# Designing a minibinder against an HdeA/HdeB family protein

A helical surface that mixes nonpolar and charged side chains poses a chemical problem. Covering its nonpolar groups releases ordered water, but covering its charges costs energy unless they find new partners. Our target, an HdeA/HdeB family protein, presents such a site, with alanine, leucine, methionine and valine lying among aspartate, glutamate and arginine.

The target sequence is: MKRLIPLLLLLVVPPAFAEEQSAWQQQKCALYADAWSRALETVGPDDINYNFLASNENFIASGCMESAGICPRSNRERDIADLLTMVLMNEGAASTFAPFRC

The starting design, a 90-residue minibinder, is: GGKVYTSYDKKTKKLKIKVPEGLFGSKKEEIKSVEVEFDEENKKENIVKTFKKEFPEDWKKVESGNYDYSVLVGVISDELYAIIRFSKKQ

Here is the predicted structure of the unmutated complex.
């Protein structure tokens, strides 16, 4: 009789490690979402393209997991991107967590 | 136009000012942190005043290069963040 054992070992991620990654990811995304909302309030709606808005909302809705890149094109969009990146890095996230790429 | 990045920690009362590499031809990034108290009503002016005081050579380049500036300020997670953006006057 053969037992099917070896492949299950490749899927053993300790629940604490997986939960810890998820919790930190959730914390970063919550910070990003708050910073996004406050940056919009600060900057106002002028000179912000719909695609920039929608892409940021979709990024947040995905749990900040999608990274197709959000390219800021206007001065307002670049200011928002700079503010969010500074906030994230100040809280210990890598600058690459932010989705701003062209 | 170039940018200067700032953040203010209300608990420590420290304003951190980051002048990136390449601003007005600078060869390296410079970061200074100074204790300062802000009135909420004049935070933009105090940020610029502090930049002028701490980076007087860069401010001379702003003046000699005939730049205007604008200040974007946001409060995020109880920290004040600001960007000073420079643009040439027409």
């Amino acid at each position: 009789m053969k037992r099917l054992i070896p492949l299950l070992l490749l899927l053993v991620v300790p629940p604490a490690f997986a939960e810890e990654q998820s919790a930190w990811q959730q914390q970063k995304c919550a910070l990003y979402a708050d910073a996004w909302s406050r940056a919009l309030e600060t900057v106002g709606p002028d000179d912000i393209n719909y695609n920039f808005l929608a892409s940021n909302e979709n990024f947040i809705a995905s749990g900040c997991m999608e990274s197709a890149g959000i390219c800021p094109r206007s001065n307002r969009e670049r200011d928002i991107a700079d503010l969010l990146t500074m906030v994230l890095m100040n809280e210990g996230a890598a600058s690459t967590f932010a989705p701003f790429r062209c | 136009g170039g940018k200067v990045y700032t953040s203010y920690d209300k608990k420590t009362k420290k304003l951190k000012i980051k002048v990136p590499e390449g601003l007005f031809g600078s060869k390296k990034e410079e970061i200074k942190s100074v204790e300062v108290e802000f009135d909420e009503e004049n935070k933009k002016e105090n940020i610029v005043k502090t930049f002028k005081k701490e980076f007087p050579e860069d401010w001379k380049k702003v003046e000699s290069g005939n730049y205007d500036y604008s200040v974007l300020v946001g409060v995020i997670s109880d920290e004040l963040y600001a960007i000073i953006r420079f643009s040439k006057k027409q």

Every complex described here is a computed model, and every binding outcome is a prediction rather than a measurement.

## Round 1: Ile83His

The Ile83His variant is predicted to bind the target worse than the starting design. On binder strand 5, a branched hydrocarbon gives way to a polar imidazole ring. Neither design can be placed reliably on the target, so no particular contact explains the loss.

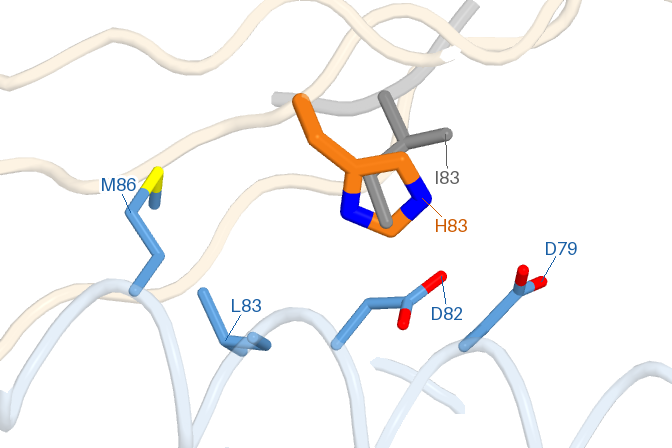
Ile83His, with the old side chain in gray, the new one in orange, and target Asp79, Asp82, Leu83 and Met86 in blue. Only one of the repeated predictions is pictured each time, with dashes for its possible hydrogen bonds; the text counts only contacts that most of the models share.

## Round 2: Leu72Tyr

Following Leu72Tyr, the binder is expected to hold the target more weakly than the start does. Tyrosine brings a larger, flatter side chain and a hydroxyl to strand 4. With the binding geometry uncertain, we cannot tell whether size or polarity matters more.

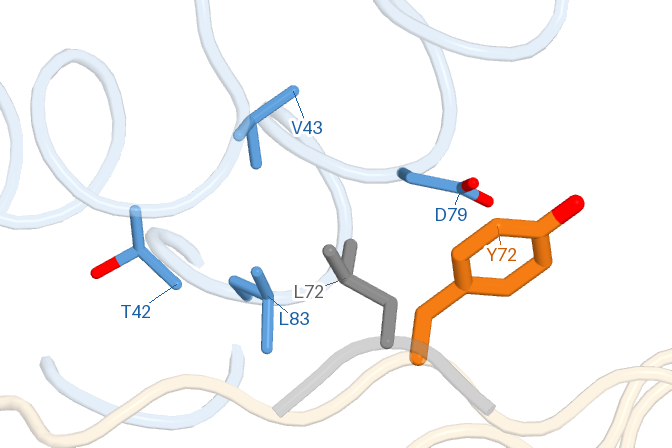
Leu72Tyr, shown with target Thr42, Val43, Asp79 and Leu83.

## Round 3: Val73Ala/Ser77Asn/Ile83Val

Versus the best design so far, still the start, Val73Ala/Ser77Asn/Ile83Val is predicted to be the weaker binder. Two mutations trim nonpolar side chains on strands 4 and 5, while Ser77Asn places an amide in a loop. Lost hydrophobic surface is a plausible cost, but there are no dependable contacts to confirm it.

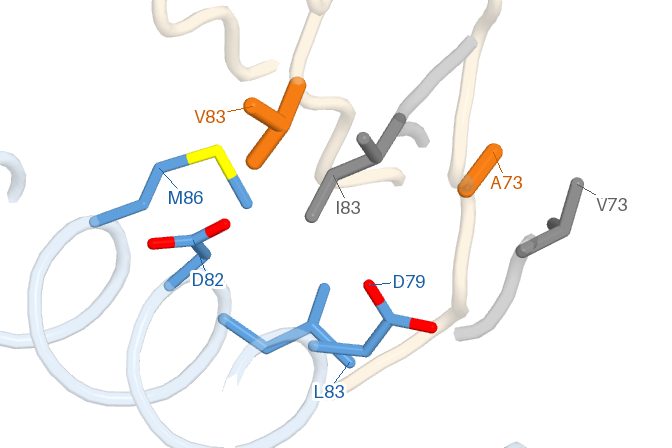
Ile83Val and Val73Ala, shown with target Asp79, Asp82, Leu83 and Met86.

## Round 4: Lys3Tyr/Ile83Met/Arg85His

Lys3Tyr/Ile83Met/Arg85His lowers the binder's predicted affinity relative to the start. Rings replace positively charged side chains on strands 1 and 5, and binder position 83 becomes more flexible. The placement remains unresolved, and the three effects cannot be separated.

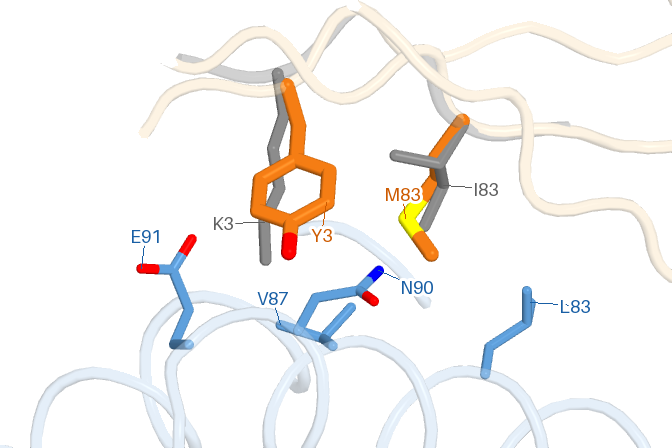
Ile83Met and Lys3Tyr, with the old binder overlaid on the new pose, beside target Leu83, Val87, Asn90 and Glu91.

## Round 5: Ile76Gly

In the presence of Ile76Gly, modelled binding appears essentially unaffected. This variant does settle into a definite position, where binder Gly76, on strand 4, grazes target Leu31 and Val87. Removing the whole side chain has little net effect in this background, and the start remains the best design so far.

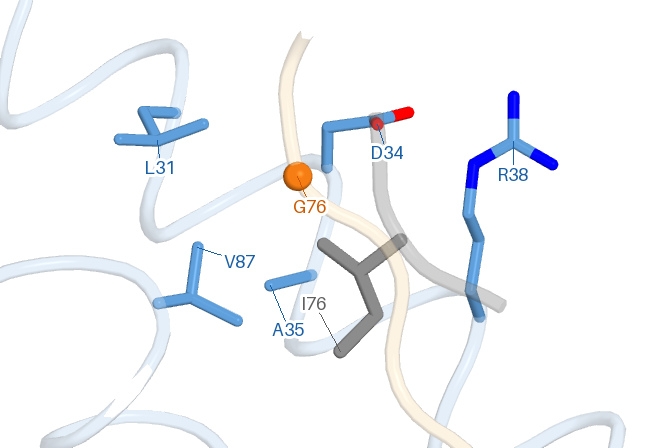
Ile76Gly, shown with target Leu31, Ala35, Arg38 and Val87.

## Round 6: Lys3Phe/Leu72Met/Ile83Trp

The prediction for Lys3Phe/Leu72Met/Ile83Trp is that it binds worse than the start. Strands 1 and 5 gain bulky aromatics, and strand 4 trades a branched side chain for an unbranched one. No trustworthy arrangement emerges to explain the result, but added hydrophobic bulk is evidently not enough.

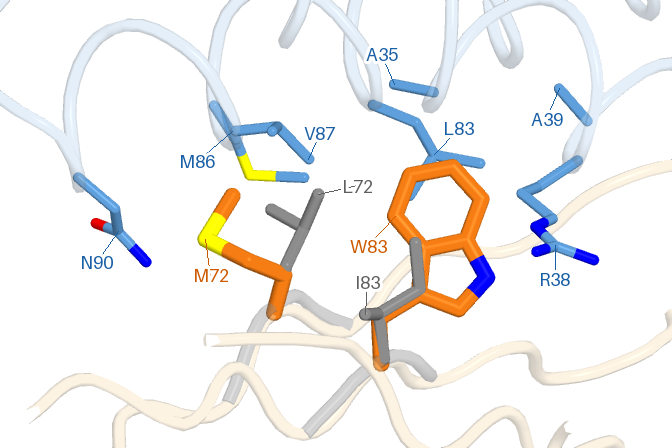
Ile83Trp and Leu72Met, with the old binder overlaid on the new pose, beside target Ala35, Arg38, Leu83, Met86 and Val87.

## Round 7: Arg85Pro

Following Arg85Pro, computed binding is weaker than that of the start. Proline lacks a backbone amide hydrogen and restricts the backbone's angles, so it may disturb strand 5. This is an inference from general chemistry, since neither complex is well defined.

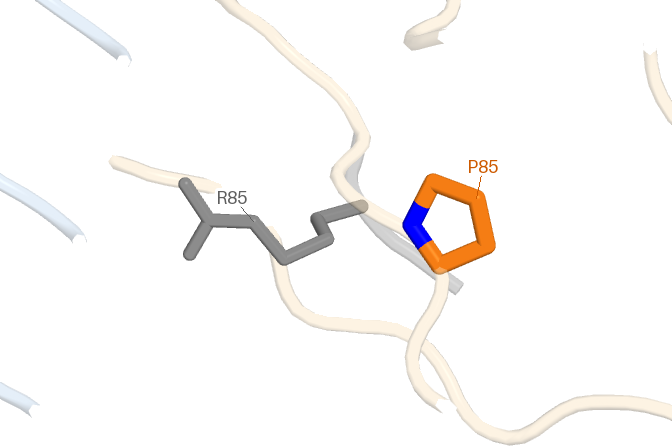
Arg85Pro, with the old binder overlaid on the new pose and no target residue near enough to draw.

## Round 8: Thr12Asp/Leu72Lys/Ile76Asn

Against the starting design, Thr12Asp/Leu72Lys/Ile76Asn is expected to be the weaker binder. A loop gains a negative charge, and two hydrocarbon side chains on strand 4 become charged or polar. That strand may now be harder to bury, although the model offers no reliable contacts to check.

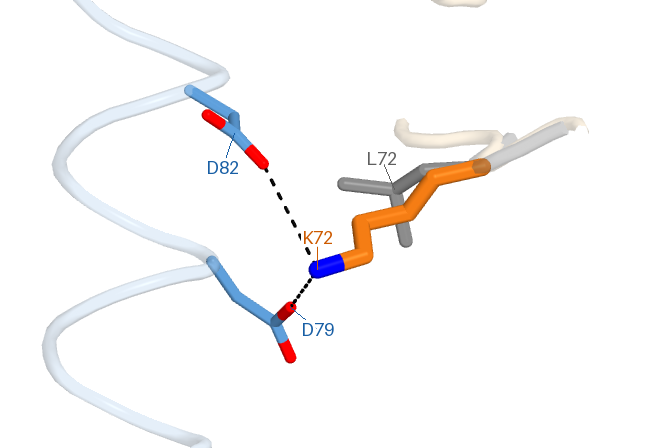
Leu72Lys, with the old binder overlaid on the new pose, beside target Asp79 and Asp82.

## Round 9: Lys43Leu/Leu72Lys/Val75Lys

Lys43Leu/Leu72Lys/Val75Lys renders the binder weaker than the start in the prediction. Binder helix 1 loses a charge while strand 4 gains two, and the docking is again uncertain. This round shares Leu72Lys with the previous one, which casts suspicion on that lysine without isolating it.

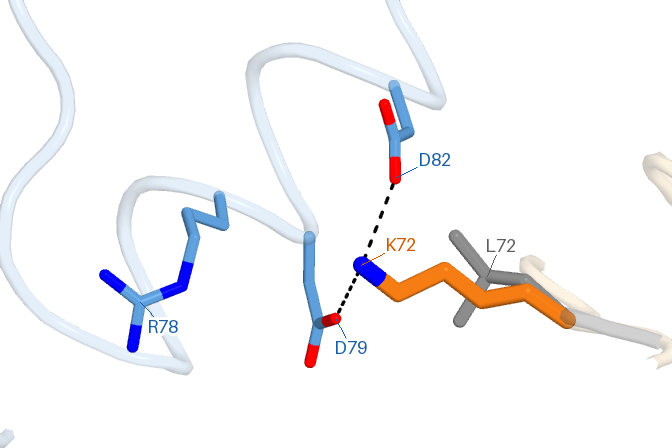
Leu72Lys, with the old binder overlaid on the new pose, beside target Arg78, Asp79 and Asp82.

## Round 10: Arg85Val

With Arg85Val present, predicted binding appears diminished relative to the start. Valine generally suits a strand, so the backbone argument made for proline cannot cover both results. Both mutations remove a long, charged side chain, but without a settled interface the cause stays open.

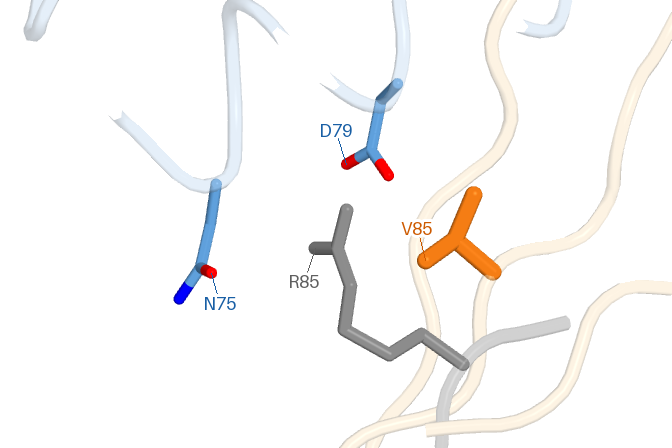
Arg85Val, shown with target Asn75 and Asp79.

## Round 11: Tyr81Trp

For Tyr81Trp, the computed result is worse binding than the start. Tryptophan keeps this strand 5 position aromatic, but enlarges the ring system and removes the hydroxyl. Either change could matter, and the models are too uncertain to distinguish them.

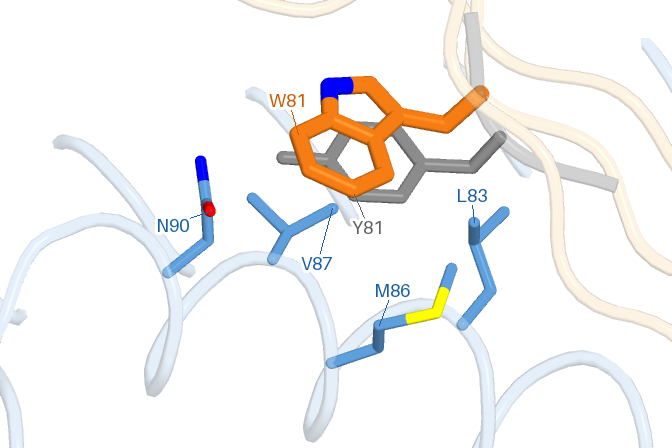
Tyr81Trp, shown with target Leu83, Met86, Val87 and Asn90.

## Round 12: Thr6Ile

Following Thr6Ile, the binder is predicted to bind far more strongly, and this variant becomes the best design so far. The complex is now well defined, yet binder Ile6, on strand 1, only brushes target Met86. So slight a contact does not explain so large a gain. Isoleucine keeps threonine's branching while replacing its hydroxyl with hydrocarbon, and it may help organize the sheet that faces the target.

We can now read the interface. Binder Lys3 forms salt bridges with target Asp79 and Asp82. On strand 4, binder Leu72 rests against target Thr42, Val43, Asp79 and Leu83, while binder Ile76 lies against target Ala35, Arg38 and Val87.

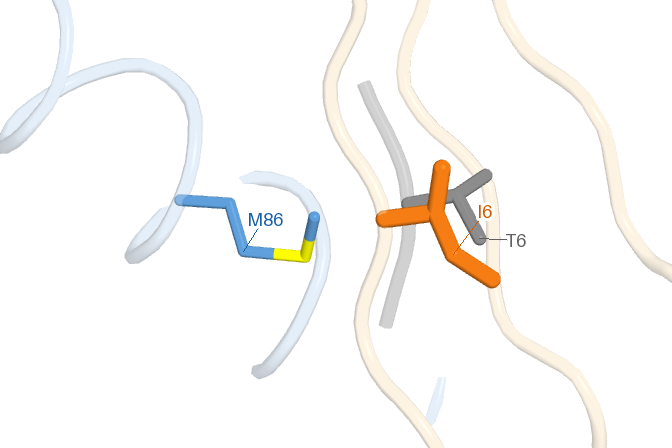
Thr6Ile, shown with target Met86.

## Round 13: Lys3Trp/Leu72His/Ile76Val

Versus the best design so far, Lys3Trp/Leu72His/Ile76Val is predicted to be a far weaker binder, and it is set aside. The complex loses its defined geometry. Tryptophan cannot replace the lysine's salt bridges to the target aspartates, histidine brings polarity where leucine met target Val43 and Leu83, and valine shortens the reach toward target Ala35 and Val87. Any of these could contribute.

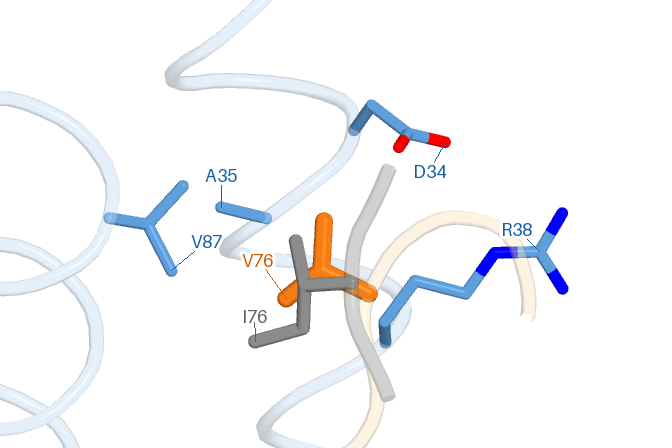
Ile76Val, shown with target Asp34, Ala35, Arg38 and Val87.

## Round 14: Lys3Arg/Gly74Met/Arg85Ile

Lys3Arg/Gly74Met/Arg85Ile makes predicted binding far stronger, and all three mutations are carried forward with Thr6Ile. On strand 4, binder Gly74 makes only glancing contact with target Thr42, whereas Met74 nestles against target Arg38, Ala39 and Leu83. Its flexible, nonpolar side chain plausibly fills space that glycine leaves empty.

Binder Arg3 keeps the salt bridges to target Asp79 and Asp82, although it sits near the positive charge of target Arg78. Binder Arg85, before the change, lies against target Asn75, hydrogen bonds to its backbone and pairs with target Asp79. Ile85 gives up these interactions and merely skims that aspartate.

Elsewhere, binder Tyr5 gains a hydrogen bond to target Asp82, binder Leu72 loses contact with target Val43 and Leu83, and binder Glu79 approaches the like-charged target Glu91. The combination outweighs its apparent costs, but this round alone cannot credit any one mutation.

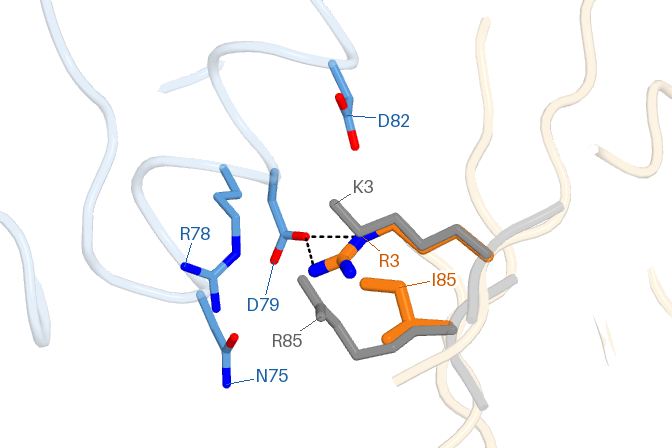
Lys3Arg and Arg85Ile, shown with target Asn75, Arg78, Asp79 and Asp82.

## Round 15: Met74Thr

In the presence of Met74Thr, modelled binding appears greatly diminished, so methionine stays. Binder Thr74 touches target Thr42 and hydrogen bonds to it, but loses methionine's contacts with target Arg38, Ala39 and Leu83. Binder Glu79 also leaves the vicinity of target Glu91. Neither that relief nor the new hydrogen bond compensates, which suggests that nonpolar reach matters at binder position 74.

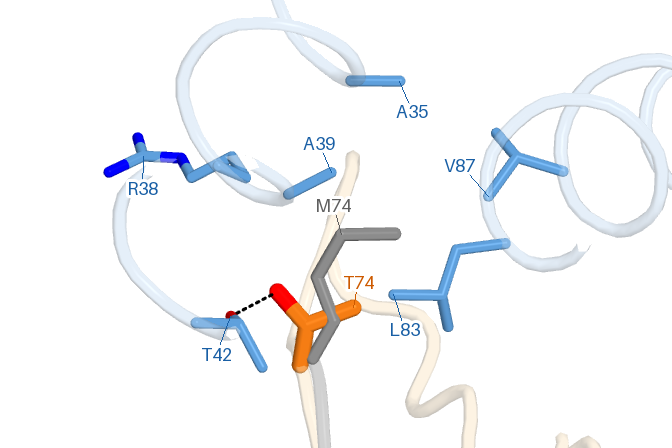
Met74Thr, shown with target Arg38, Ala39, Thr42 and Leu83.

## Round 16: Leu72Tyr

Here Leu72Tyr is made in the round 14 design, and the variant is predicted to bind worse. The tyrosine keeps leucine's contacts with target Thr42 and Asp79 and adds target Val43. New hydrogen bonds join the backbone of binder Val73 to target Thr42, and binder Tyr81 to target Glu91, while the one from binder Tyr5 to target Asp82 disappears.

The larger ring may shift the sheet unfavorably, though the contacts do not clearly explain the loss. Leucine is retained, and we see that extra contacts need not improve a design.

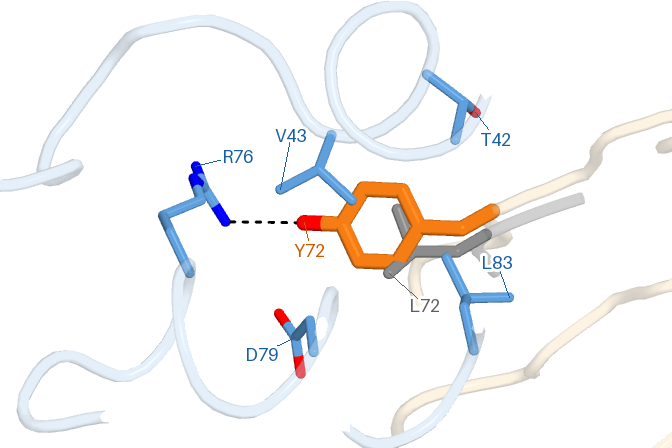
Leu72Tyr, shown with target Thr42, Val43, Arg76, Asp79 and Leu83.

## Round 17: Leu72Phe/Ile76Ala/Glu79Ser

Following Leu72Phe/Ile76Ala/Glu79Ser, the binder is expected to bind far more weakly than the best design so far, and it can no longer be placed reliably. Phenylalanine puts a rigid ring where leucine meets target Thr42 and Asp79. Alanine removes most of the side chain that covers target Ala35, Arg38 and Val87. Serine eliminates a possible repulsion between strand 5 and target Glu91, but any benefit is hidden in the combined result.

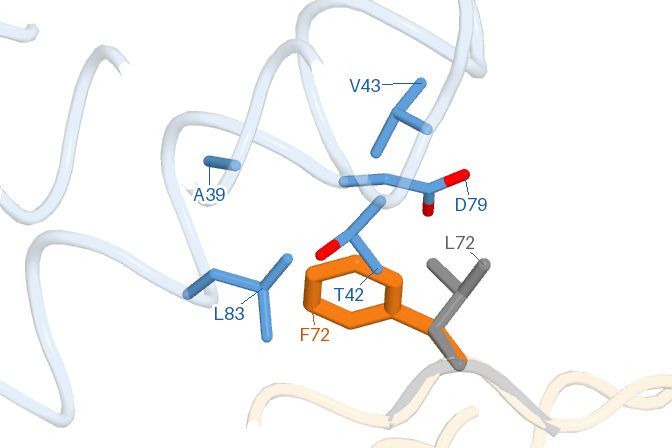
Leu72Phe, with the variant overlaid on the earlier design's pose, beside target Ala39, Thr42, Val43, Asp79 and Leu83.

## The resulting design: Lys3Arg/Thr6Ile/Gly74Met/Arg85Ile

The best design overall comes from round 14. It has a confidently modelled interface and is predicted to bind far better than the start.

Its sequence is: GGRVYISYDKKTKKLKIKVPEGLFGSKKEEIKSVEVEFDEENKKENIVKTFKKEFPEDWKKVESGNYDYSVLVMVISDELYAIIIFSKKQ

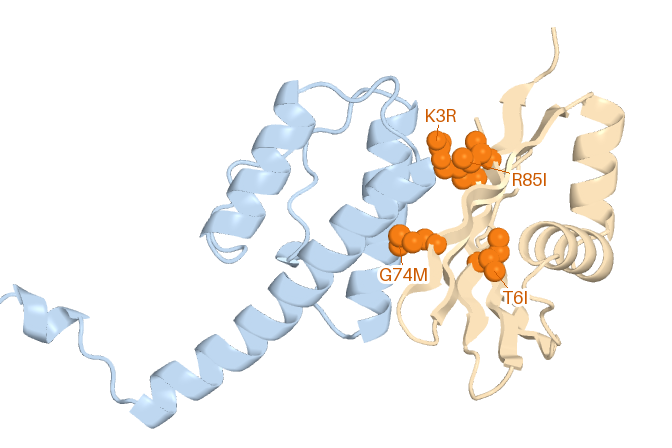
The whole final complex, with the target in pale blue, the binder in pale orange, and the side chains that differ from the start as orange spheres.

## What this target wants from a binder

The predictions favor a sheet that lays nonpolar side chains across the target's helices. Binder Met74 has the clearest support, reaching target Arg38, Ala39 and Leu83. Binder Leu72 and Ile76 flank it, although the need for Ile76 is less certain because glycine is tolerated there in the starting design. On strand 5, binder Ile83 covers target Leu83 and Met86, while binder Tyr81 lies over target Met86, Val87 and Asn90 and hydrogen bonds to the asparagine.

On strand 1, the favored design pairs a positive side chain at position 3 with target Asp79 and Asp82, and binder Tyr5 hydrogen bonds to the latter. Isoleucine is strongly preferred to threonine at binder position 6, despite little direct contact. The separate value of binder Ile85 is unknown.

The predictions disfavor threonine at binder position 74, tyrosine at 72, tryptophan at 81, histidine at 83, and proline or valine at 85. Combinations that put lysine on strand 4 or an aromatic residue at position 3 also fare poorly. What they favor overall is nonpolar side chains sized to the space available, with charged and hydrogen-bonding partners for the target's polar groups nearby.